# Substitutions in a nanobody against a DUF1905 protein

The target is a DUF1905 domain-containing protein from Alphaproteobacteria, possibly one domain of it: MAEGFTFTARILRKEAFLPRYVVVKPEFVLGRTGSFAALVSLNGSAPFARTVHPWGKGSEAFFFNLTEPQCRKAGVDTGSVCEVRVEPLDR

The starting nanobody is: QVQLQESGGGLVQAGGSLRLSCAVSGITFDDVVMYWYRQAPGKQRELVAIIYSAGLTDYADSAKGRFTISRDNTKNTVYLQMDNLKPEDTAVYYCNAMNPYNLYWGQGTQVTVSS

This is the structural model for those sequences.
């Protein structure tokens, strides 16, 4: 069975000095309780490594941060709606 | 209500160390990602360090190798250990707490590094 997943998401940022990020909805991270390494691709661009984190102990949603170069290479920015592919590396 | 209280700033000579603290109340500490950022006079705010709820960390390039972020969940406190301080580190240091819905701010603590 394929372990990766794909979804559409908006790239978010709470403040200009904080990283951009993508929320990973609970249905994609069922059974996970901690951070995991993954390859991420945006809009079919070259994949890059990120750590996917839970928000907290009581939260079912996860997220990962994006760097400025990662956004630039994928042609995206805060507010872009994009196809996100996540391939967990811990399998 | 949510409160973030920074402390531990002060005047220090270059090469010295300081440990900043941020005490958090009014939210479940285990449910937030904690950040330190700083702002020097006339400069834009810049991120310094992140500590995730599970304890993993990320650092800005300017902080790597010199600063360490940590958290003590029994005291609802996040720390920034700053070593080998340089005059360029002079700034007001702020902590933040973030969950999926909200971002919370502290009042800041001044760090001044003299040559």
């Amino acid at each position: 069975m394929a372990e990766g997943f794909t979804f559409t998401a908006r790239i978010l940022r709470k403040e200009a000095f904080l990283p951009r990020y993508v929320v990973v909805k609970p249905e994609f991270v069922l059974g996970r309780t901690g951070s995991f390494a993954a390859l991420v691709s945006l809009n079919g661009s070259a994949p890059f490594a990120r750590t996917v984190h839970p928000w907290g102990k009581g939260s079912e949603a996860f997220f990962f941060n994006l760097t400025e170069p990662q956004c630039r290479k994928a042609g995206v920015d805060t507010g872009s709606v994009c196809e996100v592919r996540v391939e967990p590396l811990d399998r | 209500q949510v409160q973030l209280q920074e402390s531990g700033g002060g005047l220090v000579q270059a090469g010295g160390s300081l440990r900043l603290s941020c005490a958090v109340s009014g939210i479940t500490f285990d449910d937030v990602v904690m950040y330190w950022y700083r702002q020097a006079p006339g400069k834009q705010r810049e991120l310094v360090a992140i500590i995730y709820s599970a304890g993993l960390t990320d650092y800005a390039d300017s902080a790597k190798g010199r600063f360490t972020i940590s958290r003590d969940n029994t005291k609802n406190t996040v720390y920034l250990q700053m070593d080998n301080l340089k005059p360029e580190d002079t700034a007001v240091y702020y902590c933040n707490a973030m969950n999926p819905y909200n971002l919370y701010w502290g009042q800041g603590t001044q760090v001044t590094v003299s040559s």

The site combines target strands carrying Tyr21, His53, Phe63 and Asn65 with loops that include Lys14 to Pro19 and Trp55 to Lys57. The nanobody meets it with its three binding loops, CDR1, CDR2 and CDR3, and with part of its framework. Numbering is sequential along each chain.

Nothing here is measured in a lab: structures are predicted, and effects are judged by a computed score. Each candidate makes one substitution in the nanobody and is compared with the parent, the best design so far.

## Leucine in place of Asn99

With leucine in place of Asn99 in CDR3, the candidate scores far below the parent. The asparagine only grazes the target's Lys14 and Trp55, yet the leucine version has no reliable pose. Such light contact does not explain the drop, though the polar side chain may help shape its own loop. Asn99 stays.

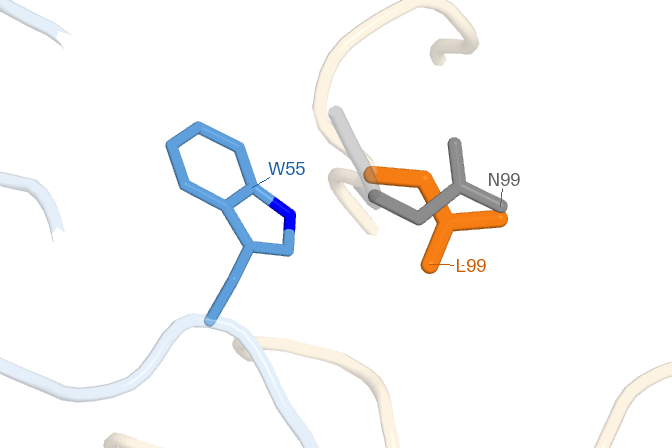
Leucine in place of Asn99 near the target's Trp55, with the old side chain gray, the new one orange and target residues blue. Each close-up shows one of several predicted models, with close polar atoms joined by dashes; the description keeps to bonds found in a majority of the models.

## Isoleucine in place of Tyr101

Isoleucine in place of Tyr101, also in CDR3, is predicted to improve binding. The tyrosine hardly reaches the target's Lys14, whereas the isoleucine hydrogen-bonds to it through the backbone. Isoleucine's side chain cannot form such bonds, so it probably helps indirectly, by letting the main chain settle against the lysine. This candidate becomes the parent.

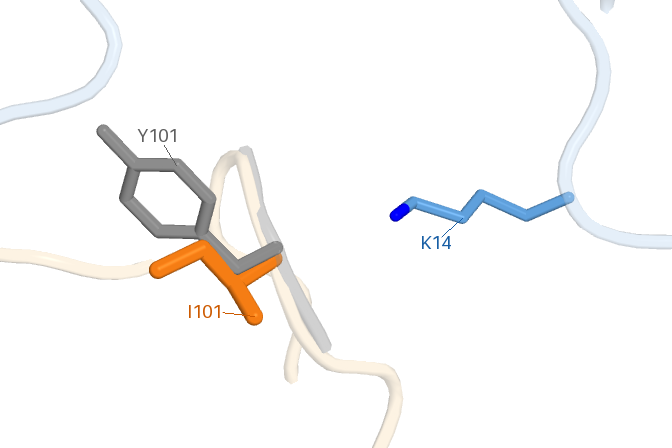
Isoleucine in place of Tyr101, with the target's Lys14.

## Isoleucine in place of Tyr35

Putting isoleucine in place of Tyr35 in CDR1 makes the modelled interaction much weaker. The tyrosine rests against the target's Leu18, and without it no dependable complex emerges. Isoleucine is hydrophobic enough for a leucine partner, but it likely lacks the ring's reach and flat face. The parent keeps Tyr35.

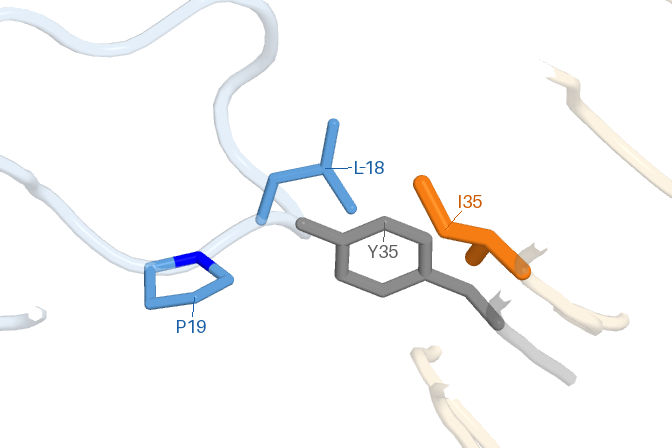
Isoleucine in place of Tyr35, with the target's Leu18 and Pro19.

## Threonine in place of Tyr52

Threonine in place of Tyr52 in CDR2 ranks far worse. The tyrosine does two jobs, packing against the target's His53 and Phe63 and hydrogen-bonding to its Asn65. Threonine has a hydroxyl too, but on a side chain probably too short for either job. Its pose is uncertain, and it is dropped.

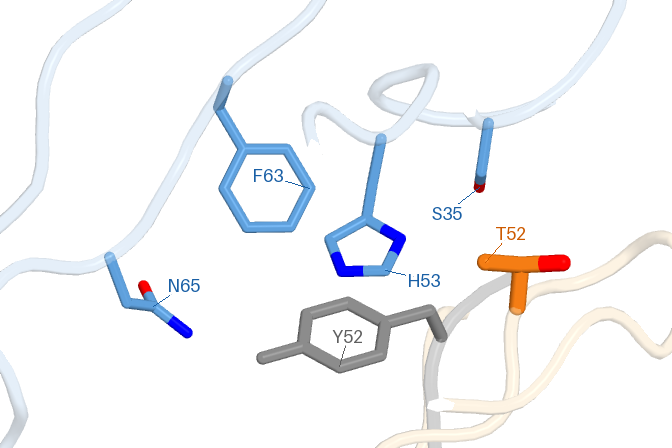
Threonine in place of Tyr52, with the target's Ser35, His53, Phe63 and Asn65.

## Phenylalanine in place of Tyr52

A candidate with phenylalanine in place of Tyr52 scores far below the parent. It retains a ring that could lie against the target's His53 and Phe63, yet cannot be docked with confidence. Only the hydroxyl is missing, which suggests that the hydrogen bond to the target's Asn65 matters greatly. Tyrosine is retained.

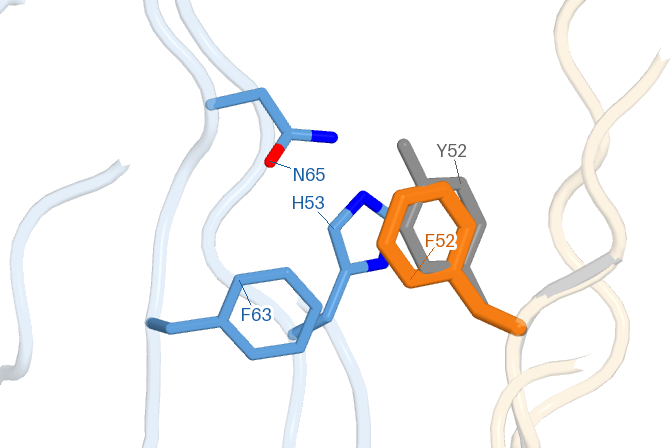
Phenylalanine in place of Tyr52, laid onto the parent's pose, with the target's His53, Phe63 and Asn65.

## Asparagine in place of Pro100

Asparagine in place of Pro100 in CDR3 strengthens the modelled interaction. In the parent, proline touches the target's Trp55 and Ser59 and makes a backbone hydrogen bond to its Lys14. Asparagine keeps only the Trp55 contact, but the nanobody's Asp30 regains a backbone-to-backbone hydrogen bond with the target's Lys57, seen in the starting design. Removing proline's rigid ring may let the loops seat more comfortably. The substitution is carried forward alongside Ile101.

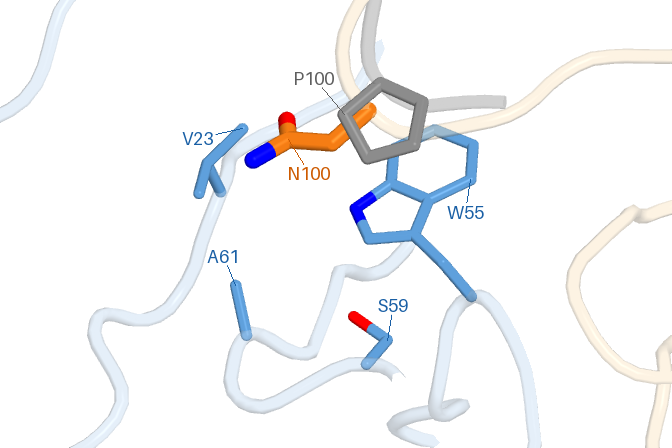
Asparagine in place of Pro100, with the target's Val23, Trp55, Ser59 and Ala61.

## Valine in place of Ile50

Valine in place of Ile50 in CDR2 is predicted to impair binding severely. Isoleucine presses on the target's Pro19, while valine, one carbon smaller, holds no lasting contact.

The effect spreads. The nanobody's Val33, Tyr35 and Leu47 lose the target's Trp55, Leu18 and Pro19, respectively, while its Tyr37, Ala54 and Leu56 pick up the target's Leu18, Pro54 and Ser35. A small gap seems to shift the whole interface into a poorer fit, and Ile50 stays.

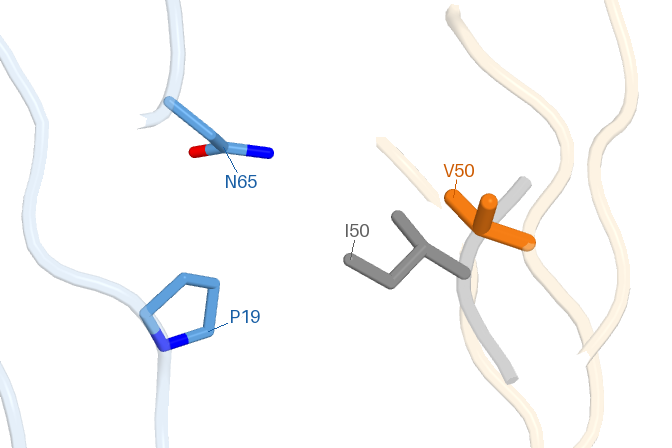
Valine in place of Ile50, with the target's Pro19 and Asn65.

## Phenylalanine in place of Tyr52, with Asn100 present

On the parent that now carries Asn100, phenylalanine in place of Tyr52 again ranks far worse. Tyrosine's contacts with the target's His53, Phe63 and Asn65 give way to an unresolved pose. The altered CDR3 evidently does not compensate for the missing hydroxyl, so the parent is unchanged.

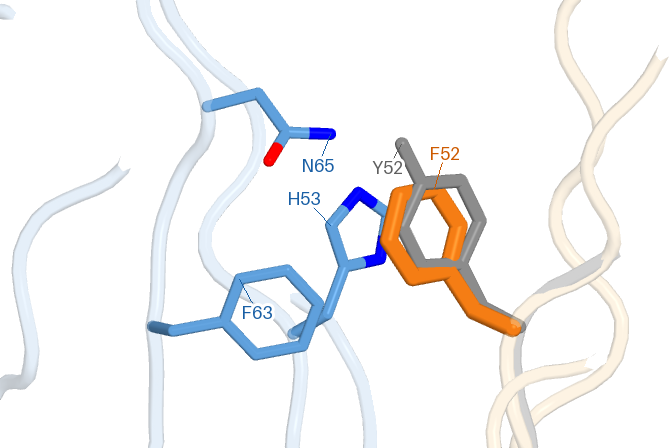
Phenylalanine in place of Tyr52, laid onto the parent's pose, with the target's His53, Phe63 and Asn65.

## Methionine in place of Val32

With methionine in place of Val32 in CDR1, the modelled interaction gets much weaker. Both residues merely brush the target's Trp55, and the differences lie elsewhere. The nanobody's Tyr35 and Leu47 lose the target's Leu18 and Pro19, and its Ile101 loses the backbone bond to Lys14.

In exchange, the nanobody's Tyr37 meets the target's Leu18, and its Asn100 and Leu103 engage the target's Lys14. The longer side chain may disturb how the loops sit together. Valine is kept.

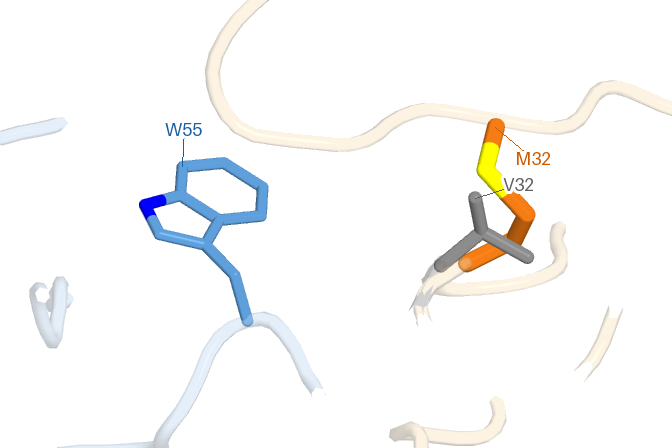
Methionine in place of Val32, with the target's Trp55.

## Glutamate in place of Tyr35

Glutamate in place of Tyr35 scores far below the parent and is discarded. No credible pose remains once the ring is gone from the target's Leu18. A charge is a poor partner for a hydrocarbon side chain, but the isoleucine result suggests that the shared problem is losing tyrosine's size and shape.

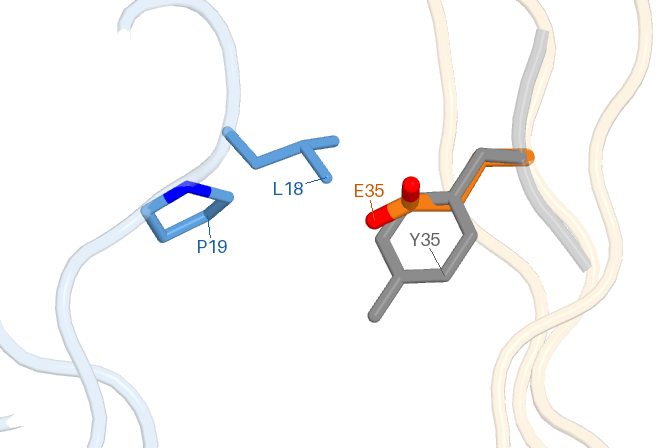
Glutamate in place of Tyr35, laid onto the parent's pose, with the target's Leu18 and Pro19.

## Serine in place of Asp31

Serine in place of Asp31 in CDR1 ranks better than the parent. Aspartate hydrogen-bonds to the target's backbone at Lys57 and Gly58, whereas serine simply nestles against Lys57. Meanwhile the nanobody's Ala54 and Leu56 gain contact with the target's Pro54 and Ser35.

A small neutral residue may fit this loop more easily, and costs less to strip of water. The new CDR2 contacts are unlikely to be the whole explanation, since Val50 produces them too. Ser31 joins Asn100 and Ile101 in the new parent.

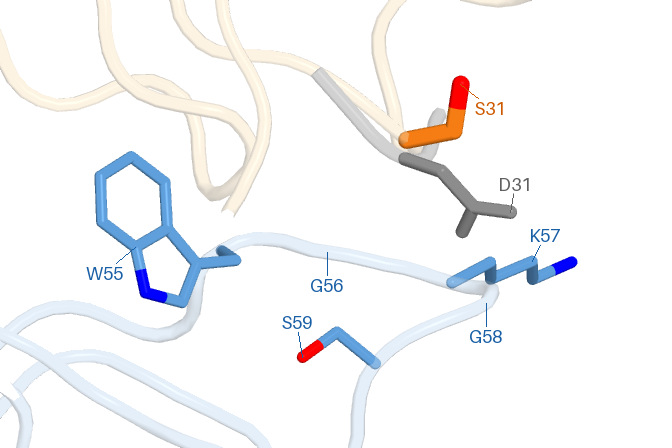
Serine in place of Asp31, with the target's loop from Trp55 to Ser59.

## Leucine in place of Val33

Predicted binding falls sharply with leucine in place of Val33 in CDR1. Valine sits against the target's Trp55 and Phe63, while the leucine candidate finds no convincing pose. Both side chains are hydrophobic, so the likely obstacle is shape: these aromatic rings may leave no room for a longer residue. Val33 remains.

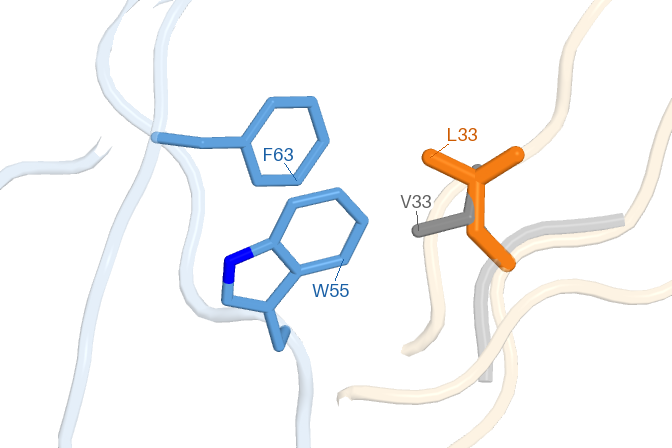
Leucine in place of Val33, laid onto the parent's pose, with the target's Trp55 and Phe63.

## Leucine in place of Met98

Leucine in place of Met98 in CDR3 ranks far worse. In the parent, methionine contacts the target's Lys14, Tyr21 and Trp55. Leucine keeps Lys14 and Trp55 but misses Tyr21. Methionine's long, flexible chain, with a sulfur that suits aromatic neighbors, probably reaches where branched leucine cannot. The substitution is not kept.

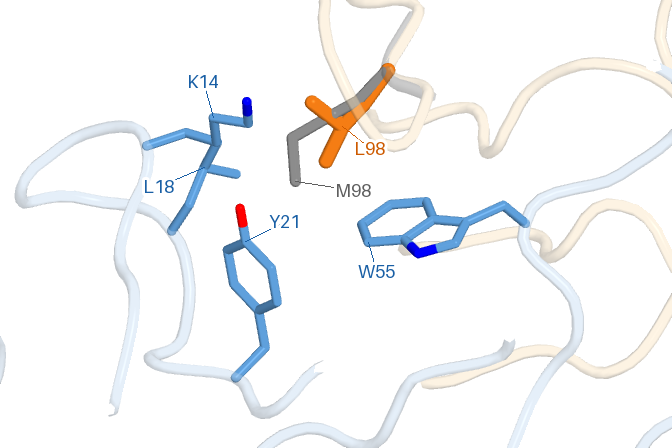
Leucine in place of Met98, with the target's Lys14, Leu18, Tyr21 and Trp55.

## Leucine in place of Tyr52

The modelled interaction weakens greatly with leucine in place of Tyr52, and the complex has no trustworthy arrangement. Leucine offers neither a ring for the target's His53 and Phe63 nor a polar tip for its Asn65. Hydrophobic bulk alone appears insufficient, and the parent stands.

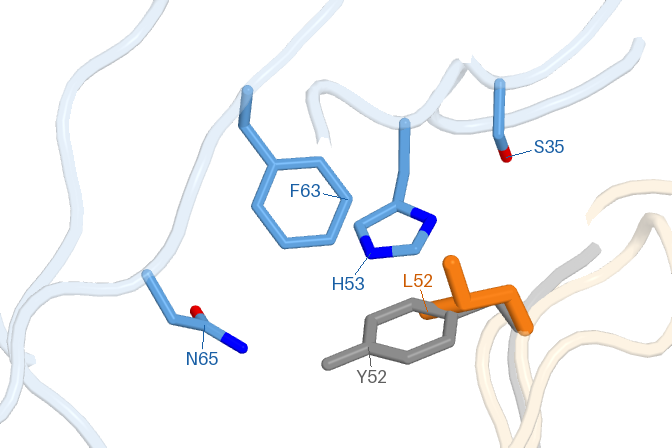
Leucine in place of Tyr52, laid onto the parent's pose, with the target's Ser35, His53, Phe63 and Asn65.

## Histidine in place of Tyr52

Histidine in place of Tyr52 is predicted to impair binding heavily. It is both aromatic and able to hydrogen-bond, yet yields no reliable pose. Being shorter, it probably cannot reach the target's Asn65 while lying against His53 and Phe63. Tyrosine stays, apparently needed for both its ring and the placement of its hydroxyl.

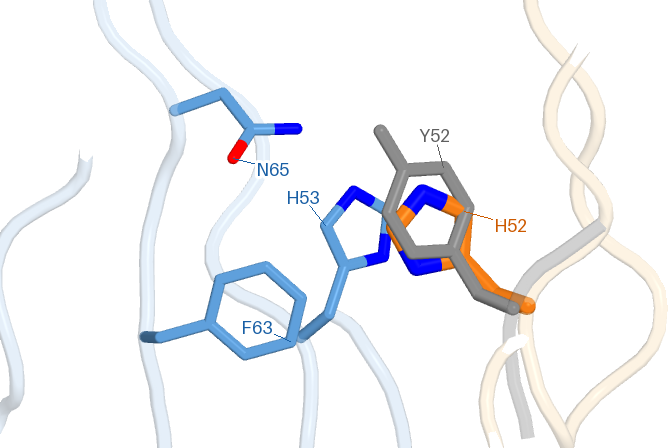
Histidine in place of Tyr52, laid onto the parent's pose, with the target's His53, Phe63 and Asn65.

## Arginine in place of Asp58

Arginine in place of Asp58 in CDR2 scores far below the parent and is set aside. The aspartate has no persistent contact with the target, yet the candidate's pose becomes uncertain. Contacts do not explain this result, although a bulky positive side chain might be repelled by the target's nearby Arg50.

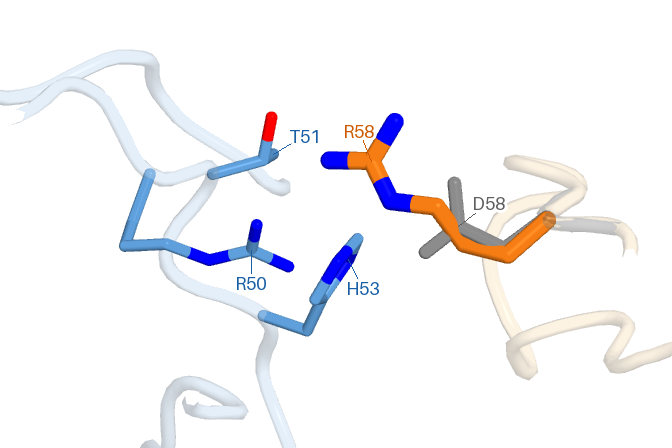
Arginine in place of Asp58, laid onto the parent's pose, with the target's Arg50, Thr51 and His53.

## The final design

The best design carries serine in place of Asp31, asparagine in place of Pro100 and isoleucine in place of Tyr101. It ranks far better than the start, and its interface is predicted with confidence.

Its sequence is: QVQLQESGGGLVQAGGSLRLSCAVSGITFDSVVMYWYRQAPGKQRELVAIIYSAGLTDYADSAKGRFTISRDNTKNTVYLQMDNLKPEDTAVYYCNAMNNINLYWGQGTQVTVSS

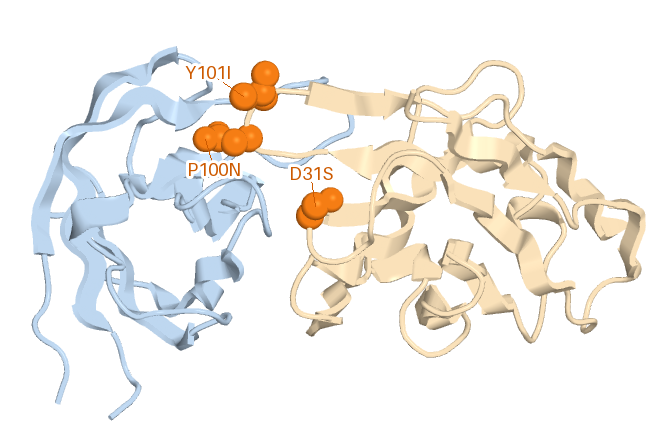
The whole final complex, with the target pale blue, the nanobody pale orange and the substituted side chains as orange spheres.

## What this target wants from a binder

The predictions favor a closely fitted hydrophobic and aromatic center. The nanobody needs tyrosine at 52 for the target's His53, Phe63 and Asn65, compact valine at 33 for Trp55 and Phe63, and flexible methionine at 98 for Lys14, Tyr21 and Trp55. Its Tyr35 and Ile50 supply the reach for the target's Leu18 and Pro19. Framework residues Tyr37, Arg45 and Trp105 cover the target's Phe17, though they are untested here.

The predicted gains come in the loops around this center. Small, neutral Ser31 lies against the target's Lys57, which also forms a salt bridge with the nanobody's Asp30 in the final model. In CDR3, the predictions favor polar Asn100 over proline beside the target's Trp55, and Ile101 with its backbone bonded to the target's Lys14.

They argue against seemingly conservative swaps in the center, where one carbon or one hydroxyl can matter greatly. They also favor leaving the nanobody's Val32, Asp58 and Asn99 alone, since the replacements tried there rank far worse even though these residues have little or no contact with the target.